Client: What is the target?

Consultant: It is the Mu-like prophage protein gp36 from Pseudomonadota, or possibly one domain of it.

Client: Here is its sequence: MITLQDLIDRFSEQEIAQLTDKVNYQVIDETVVNQAIKDALGEVESKLNSTGLVFRDDRGVLSYRVDGVVMPTPDSLILKACDIARYYLYENGVIDIVQKRYDYALKWLGEVKDDPRMLTGKKDDDDKDNHAKASIVVMPNRPPSMWE

And here is the starting minibinder: NSSSSLSSAYYAKYARKMRRNPKLYDRYYRRLKRIYKEGAEKNRKELARILKKAFGYNETSLDAALRELKDKKNFKAFLKAFKRILRLARQ

Structure prediction before any mutation:
């Protein structure tokens, strides 16, 4: 469902290397990444299994399915799975933004479970598929530094 | 439609894309029918190229789809889904 390249595209090679390379923080440890992906996809499966939109095959590969047919994974689901996987890469405490995106990803998966049309789209609302990303961007963060 | 078929709404997204060039996607459908008859493994490279171009499969979803399409029952279900999308594109 997601790959190391998806994490690199979303977060950067440098960030993933810093989270996974225990020696020099410069070279990505793919074994660590693959375990974090496995754990993230376990959470996705746990939330969406009842919807019929995800399926784990006999080799353990999780895929997006519509009407029993393997289809391209929606970008919104890829993004949320990447947020969860990055959360699992943190060993010694999680910074606020990573924790907030993880919490939102789990909430969002619960909302998809309750209304799968958030993922598949509505017949009349196909043109509005970017709405969820805009909502995340506008959520308020902490105020700027107090020393200004 | 009450409770709206999830598959019907999802396929409308692809139907909008294919409506812009119906002759192209009719050719893809015919090529996939030929690949179905000849065998997916024999034609894996052409099958992968069509899946990427017509549907936008990425590396992970493409590998999962190609694996599933080795089974002719699954390939027939995929062709049925594609035919339904083409029908929606003609609305």
């Amino acid at each position: 469902m997601i790959t190391l390249q998806d994490l690199i595209d979303r977060f950067s090679e440098q960030e993933i290397a810093q989270l996974t390379d225990k020696v020099n923080y410069q070279v990505i440890d793919e074994t660590v990444v693959n375990q974090a992906i496995k754990d993230a996809l376990g959470e996705v499966e746990s939330k969406l299994n009842s919807t019929g939109l995800v399926f784990r095959d006999d080799r353990g590969v999780l895929s997006y399915r519509v009407d029993g047919v393997v289809m391209p994974t929606p970008d919104s689901l890829i993004l949320k799975a990447c947020d969860i996987a990055r959360y699992y890469l943190y060993e010694n405490g999680v910074i606020d933004i990573v924790q907030k995106r993880y919490d939102y990803a789990l909430k969002w998966l619960g909302e998809v479970k309750d209304d799968p049309r958030m993922l598949t789209g509505k017949k009349d609302d196909d043109d509005k598929d970017n709405h969820a990303k805009a909502s995340i961007v506008v959520m308020p963060n902490r105020p700027p530094s107090m020393w200004e | 439609n009450s409770s709206s078929s999830l598959s019907s709404a999802y396929y409308a997204k692809y139907a909008r894309k294919m409506r812009r060039n119906p002759k192209l996607y009719d050719r893809y459908y015919r090529r996939l029918k030929r690949i179905y008859k000849e065998g997916a493994e024999k034609n894996r490279k052409e099958l992968a190229r069509i899946l990427k171009k017509a549907f936008g499969y990425n590396e992970t979803s493409l590998d999962a789809a190609l694996r599933e399409l080795k089974d002719k029952k699954n390939f027939k279900a995929f062709l049925k889904a594609f035919k339904r999308i083409l029908r929606l594109a003609r609305q």

Where does it sit?

Consultant: Mainly on the target loop running through V66, V69, V70, M71 and P72, with further contacts near M1, R59 and T120. Every structure and binding effect discussed here is a computational prediction, not a measurement. Each candidate is compared with the baseline, the best design so far.

Client: Does Y10->K with Y11->K strengthen binding?

Consultant: No, predicted binding gets far weaker. In the binder's first helix, Y10 lies against target Y64, V66, M71 and T120, and Y11 against V66. With lysines, no reliable complex emerges. Charged chains probably suit this largely nonpolar patch poorly, though the two effects can't be separated.

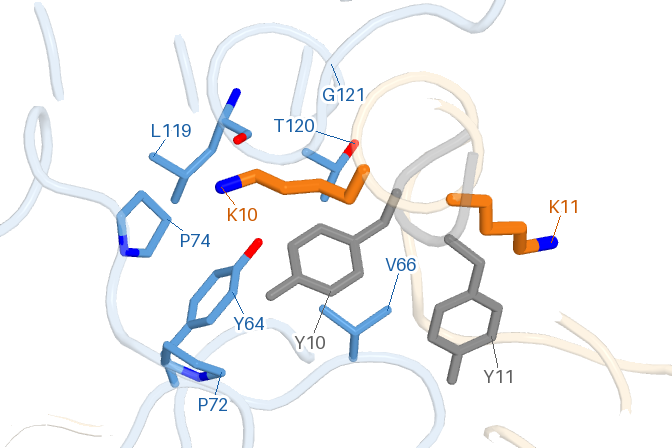
Y10->K and Y11->K overlaid on the baseline pose near target Y64, V66 and T120, with old side chains gray, new ones orange and target residues blue. Here and below, any dashes link polar atoms that lie close in one sampled model; a bond that most other predictions lack is treated as absent in the text.

Client: I'm considering ordering S8->Y with A9->E. Does it bind better or worse than the baseline?

Consultant: Far worse, by prediction. Both first-helix residues graze target K123, and A9 also brushes T120, G121 and K122. The model can't place this candidate with confidence. Larger side chains may crowd that loop, but either edit could be responsible.

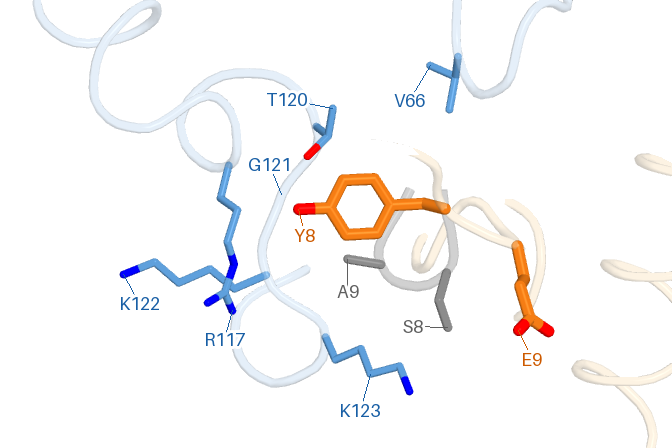
S8->Y and A9->E overlaid on the baseline pose beside target T120 through K123.

Client: Judge L88->I: does binding drop?

Consultant: Yes, it is predicted to drop. Neither residue at this fifth-helix position keeps contact with the target. Elsewhere, binder R67 loses its salt bridge to target D57, but the contacts don't explain how the edit causes that.

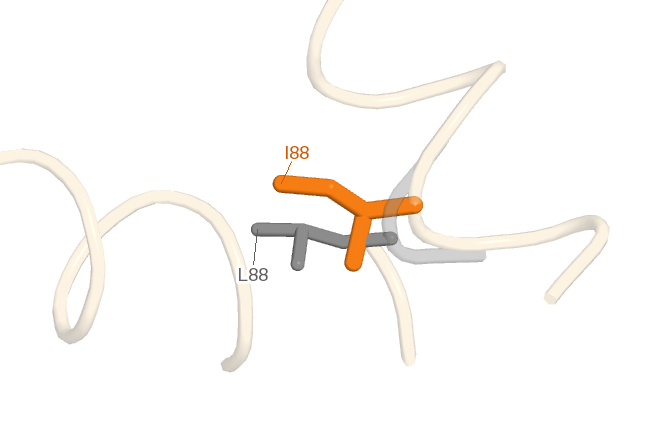
L88->I, with no target residue near enough to draw.

Client: Does A64->Q outperform the baseline?

Consultant: No, they perform alike in the model. Binder A64, in the fourth helix, just brushes target S63 and V70. Glutamine reaches farther, hydrogen bonding to target D57 and R59 and resting against V61 and V70. Binder R67 loses its bridge to D57, so gains and losses may cancel.

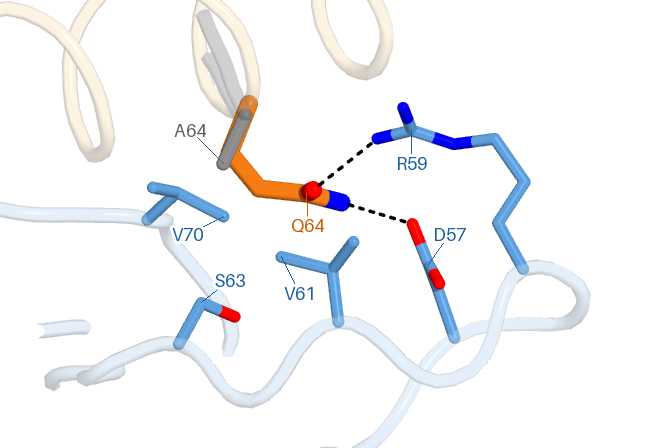
A64->Q among target D57, R59, V61, S63 and V70.

Client: Does Y57->I strengthen binding?

Consultant: No, computed binding gets far weaker. Y57, in a binder loop, lies against target V70, M71 and P72 and hydrogen bonds to the V70 backbone. Isoleucine yields no dependable pose. It is hydrophobic but lacks both the ring and the hydroxyl, suggesting that nonpolar bulk alone is insufficient.

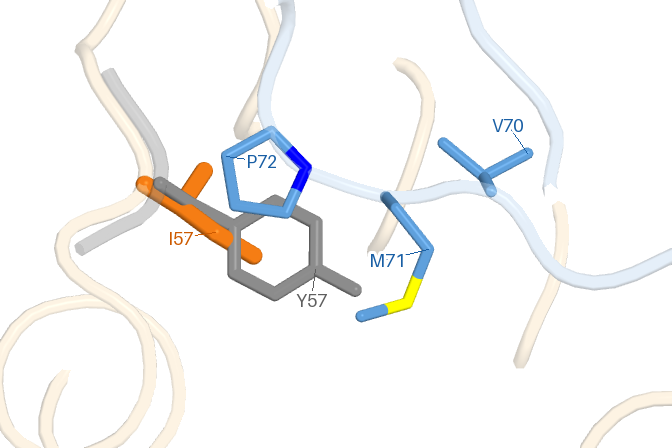
Y57->I overlaid on the baseline pose beside target V70, M71 and P72.

Client: Would S8->V with R67->S be a better or worse order?

Consultant: Worse; predicted binding drops. Valine gives up the binder's faint touch on target K123. In the fourth helix, R67 bridges to target D57 while lying against the like-charged R59; serine only hydrogen bonds to R59. The pose moves and binder D63 pairs with R59, apparently without making up the loss. Neither edit can be blamed alone.

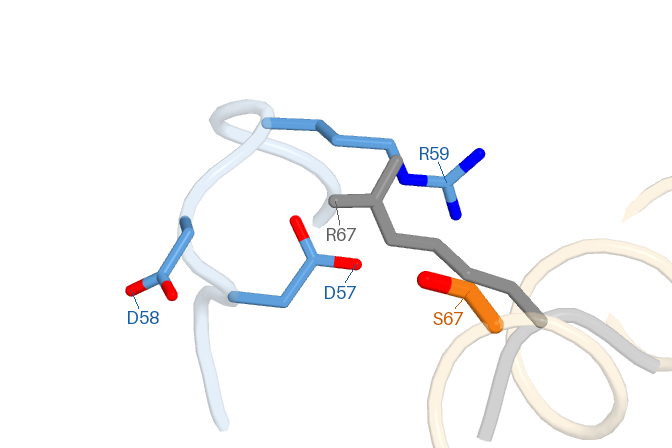
R67->S near target D57, D58 and R59.

Client: Judge A64->S: does binding drop?

Consultant: No, it holds steady in the prediction. Serine turns the binder's light contact with target S63 into a hydrogen bond, and the pose shifts. As with glutamine, an added polar contact brings no clear gain, so alanine stays.

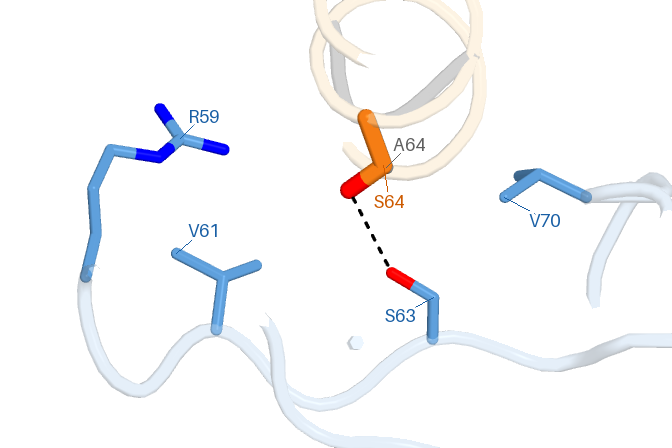
A64->S near target S63 and V70, with the old binder overlaid on the new pose.

Client: Does E68->A with F78->G outperform the baseline?

Consultant: No, it is predicted to underperform. Binder E68, in the fourth helix, forms a salt bridge with target R65 and leans on V70; F78, in the fifth, covers target V69. The small replacements scarcely reach those valines, the bridge disappears and the binder shifts. Lost charge pairing, lost packing or both could account for it.

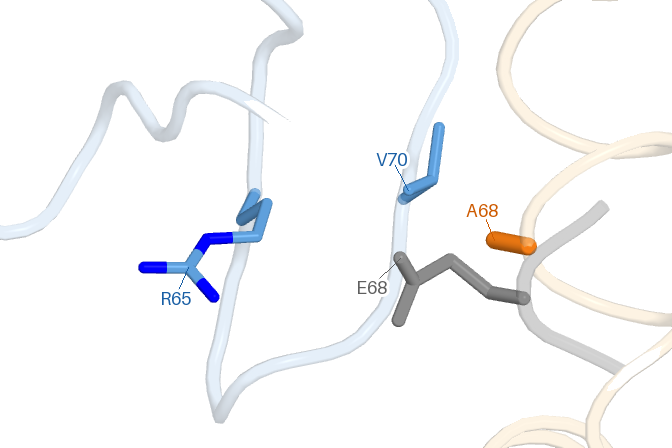
E68->A beside target R65 and V70.

Client: Does Y14->F with Y57->N strengthen binding?

Consultant: No, modelled binding gets far weaker. Binder Y14, in the first helix, rests on target M71, as does Y57, and the candidate has no trustworthy pose. Phenylalanine keeps a ring, whereas asparagine can hydrogen bond but offers little nonpolar surface. Given the isoleucine result, I suspect Y57->N, though it isn't isolated.

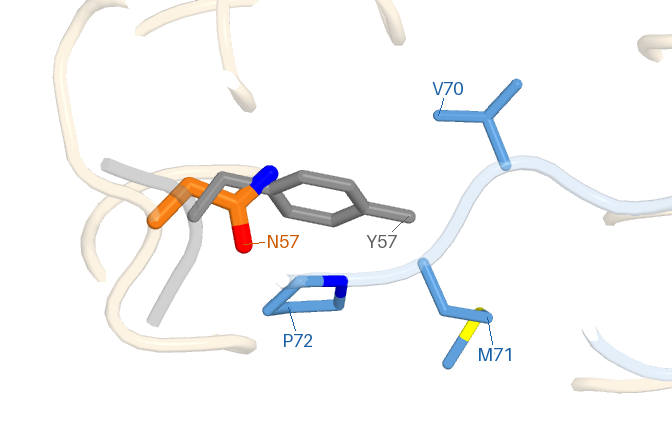
Y57->N overlaid on the baseline pose by target V70, M71 and P72.

Client: If I order Y11->L with A12->Q, should I expect better or worse binding?

Consultant: Far worse, according to the prediction. Binder Y11 lies on target V66, while neighboring A12 has no lasting contact. No convincing complex forms in the model. Leucine may be a poor substitute for the broad ring, although glutamine could contribute.

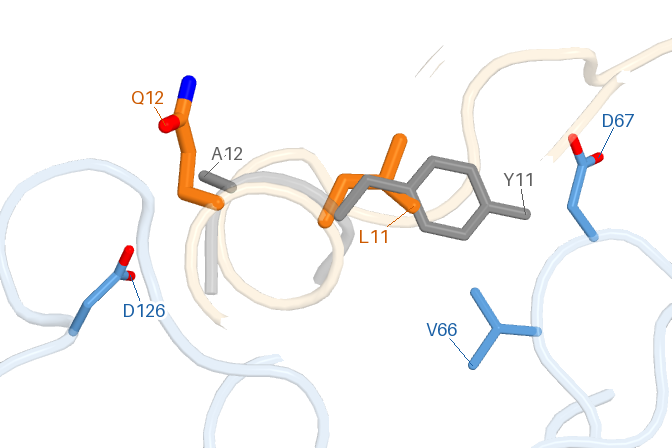
Y11->L and A12->Q overlaid on the baseline pose near target V66, D67 and D126.

Client: Judge Y11->V alone: does binding drop?

Consultant: Yes, it is predicted to drop sharply, again without a reliable pose. This isolates binder position 11. Valine is nonpolar but much shorter, so tyrosine's reach toward target V66, its ring or its hydroxyl seems necessary.

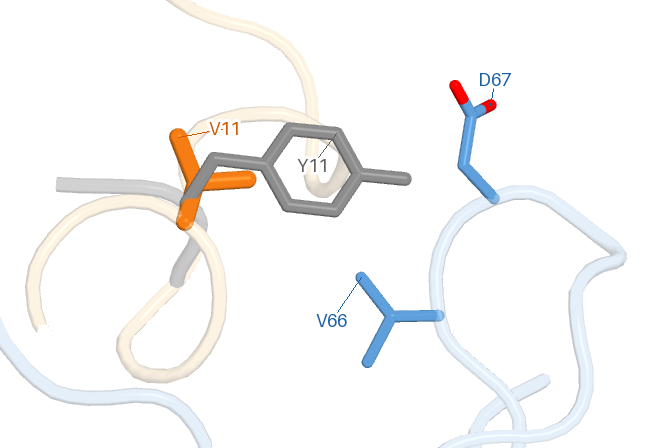
Y11->V overlaid on the baseline pose beside target V66 and D67.

Client: Does A81->I outperform the baseline?

Consultant: Yes, it outperforms in the prediction. Binder A81, in the fifth helix, hardly reaches target V69, whereas isoleucine packs against it. The larger branched side chain probably fills a gap and buries more nonpolar surface. A81->I joins the baseline.

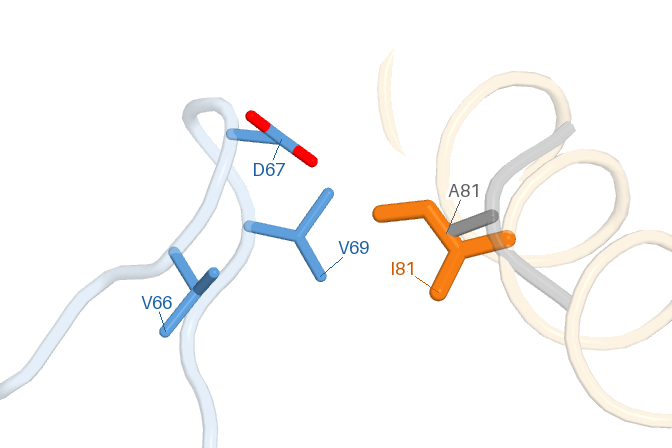
A81->I beside target V66, D67 and V69.

Client: Does Y57->H with F78->D strengthen binding?

Consultant: No, predicted binding is far weaker, and the binder can't be placed reliably. Histidine offers a smaller, more polar ring where tyrosine meets target V70, M71 and P72. Aspartate puts a charge where phenylalanine covers target V69. Either could disrupt nonpolar packing.

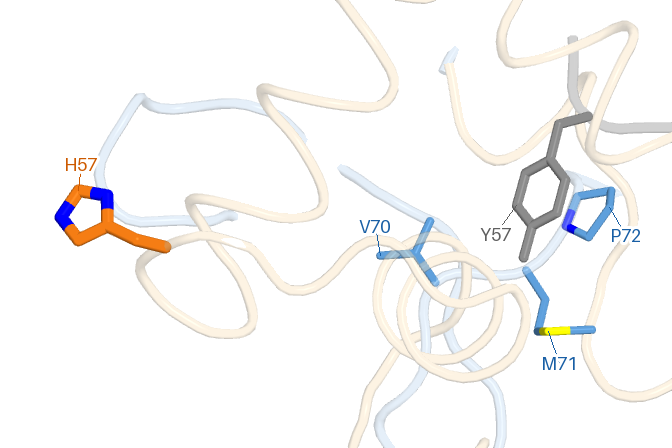
Y57->H overlaid on the baseline pose against target V70, M71 and P72.

Client: I'm weighing an order for R84->Y. Better or worse?

Consultant: Neither; predicted binding is about the same. At this fifth-helix position, neither arginine nor tyrosine holds a steady target contact in this comparison, which may explain the indifference. The binder keeps R84.

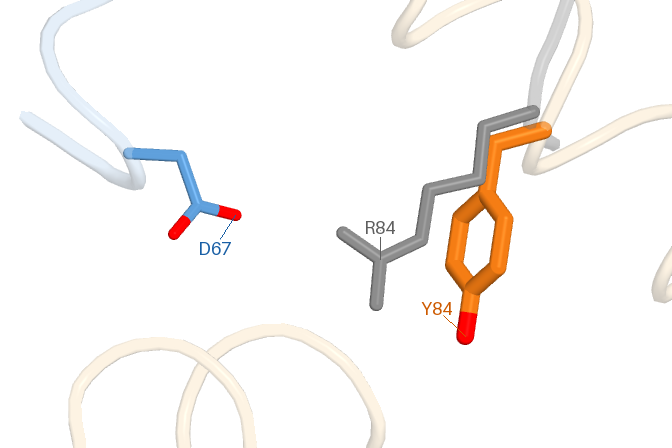
R84->Y near target D67.

Client: Judge L6->M: does binding drop?

Consultant: No, computed binding holds steady. Binder L6, in the first helix, lies against target P116, R117 and T120, and methionine lets those contacts go. Meanwhile, binder Y10 reaches target P74, binder K13 pairs with target D75, and binder N58 hydrogen bonds to the target's M1 backbone. These may compensate, but the baseline is unchanged.

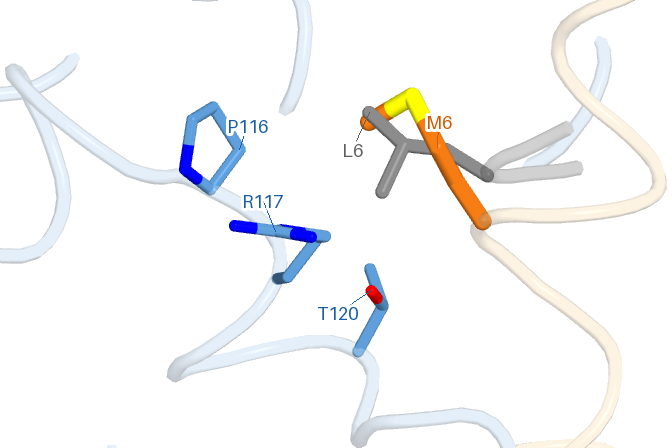
L6->M near target P116, R117 and T120.

Client: Does Y10->D outperform the baseline?

Consultant: No, it underperforms in the model. Tyrosine spans target Y64, V66, M71 and T120, while aspartate only skims L119 and T120. The pose shifts, and binder N58 gains a hydrogen bond to the target's M1 backbone. As the lysine pair suggested, this patch seems to prefer a ring to a charge.

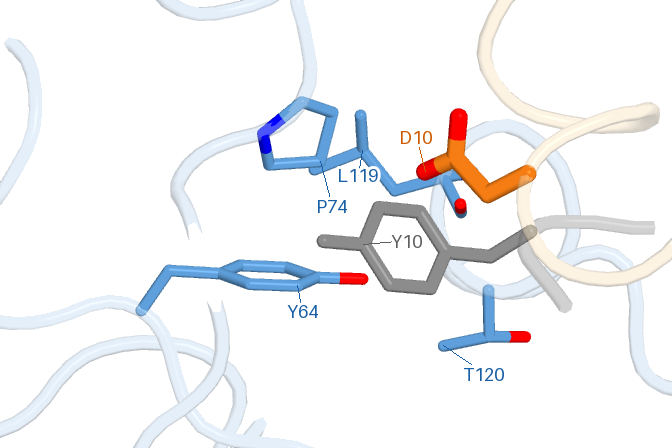
Y10->D near target Y64, P74, L119 and T120, with the old binder overlaid on the new pose.

Client: Does L6->A with F78->L strengthen binding?

Consultant: Yes, it strengthens predicted binding. Alanine gives up leucine's packing and only brushes target T120 and G121, while L78 still covers target V69. Binder Y10 gains target P74, I81 gains target D67, and N58 hydrogen bonds to the target's M1 backbone. Smaller side chains may let the binder settle better, but neither edit earns the credit alone. Both enter the baseline.

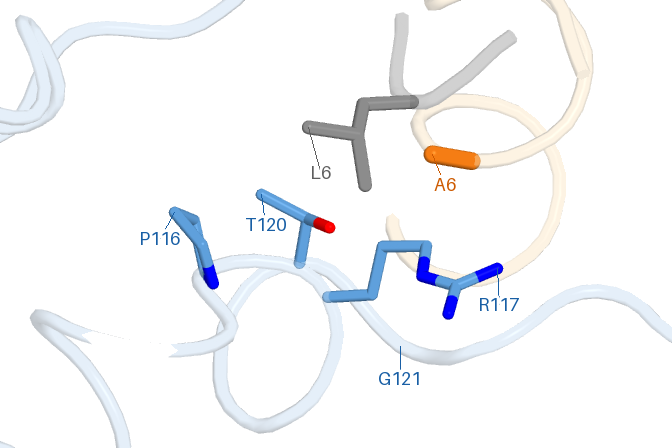
L6->A beside target P116, R117, T120 and G121.

Client: Would S5->A be a better or worse order than the baseline?

Consultant: Worse; predicted binding drops. Neither residue at this first-helix position steadily touches the target. Binder D63 loses the salt bridge it has with target R59 in this baseline, a distant change that the local contacts don't explain. S5 stays.

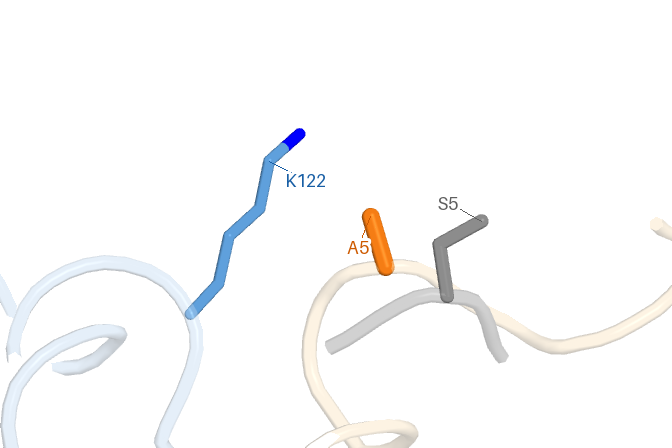
S5->A near target K122.

Client: Which design comes out best overall?

Consultant: The one carrying L6->A, F78->L and A81->I. It has a confidently modelled interface and is predicted to bind far better than the start.

Its sequence is: NSSSSASSAYYAKYARKMRRNPKLYDRYYRRLKRIYKEGAEKNRKELARILKKAFGYNETSLDAALRELKDKKNFKALLKIFKRILRLARQ

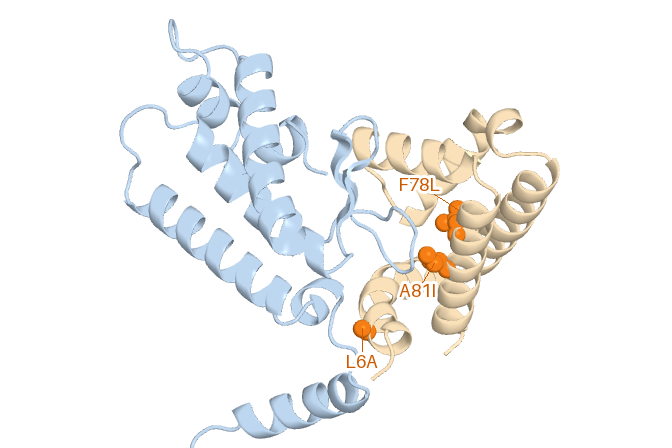
The whole final complex, with the target pale blue, the binder pale orange and side chains that differ from the start as orange spheres.

Client: So what does this target want from a binder?

Consultant: The predictions favor tyrosines at binder positions 10, 11 and 57, combining nonpolar packing with hydrogen bonds. In the final model, Y10 lies against target Y64, V66, M71 and P74 and bonds to the P72 backbone. Y11 covers target V66 and bonds to D67. Y57 spans target V70, M71 and P72 and bonds to the V70 backbone, with binder F55 also resting on M71 and P72.

Target V69 appears to suit substantial nonpolar side chains, here binder L78 and I81. Around that core, binder D63, E68 and R84 pair with target R59, R65 and D67, respectively, although replacing R84 made little difference in an earlier baseline. Binder position 6 can be small, at least alongside L78, and polar additions at 64 bring no clear benefit.

The predictions argue against replacing the three tyrosines or putting charges on the nonpolar patch. From paired edits, they also caution against enlarging binder positions 8 and 9 together, or stripping back 68 and 78. Even positions without steady contacts need care, since modest edits at binder S5 and L88 both lower predicted binding.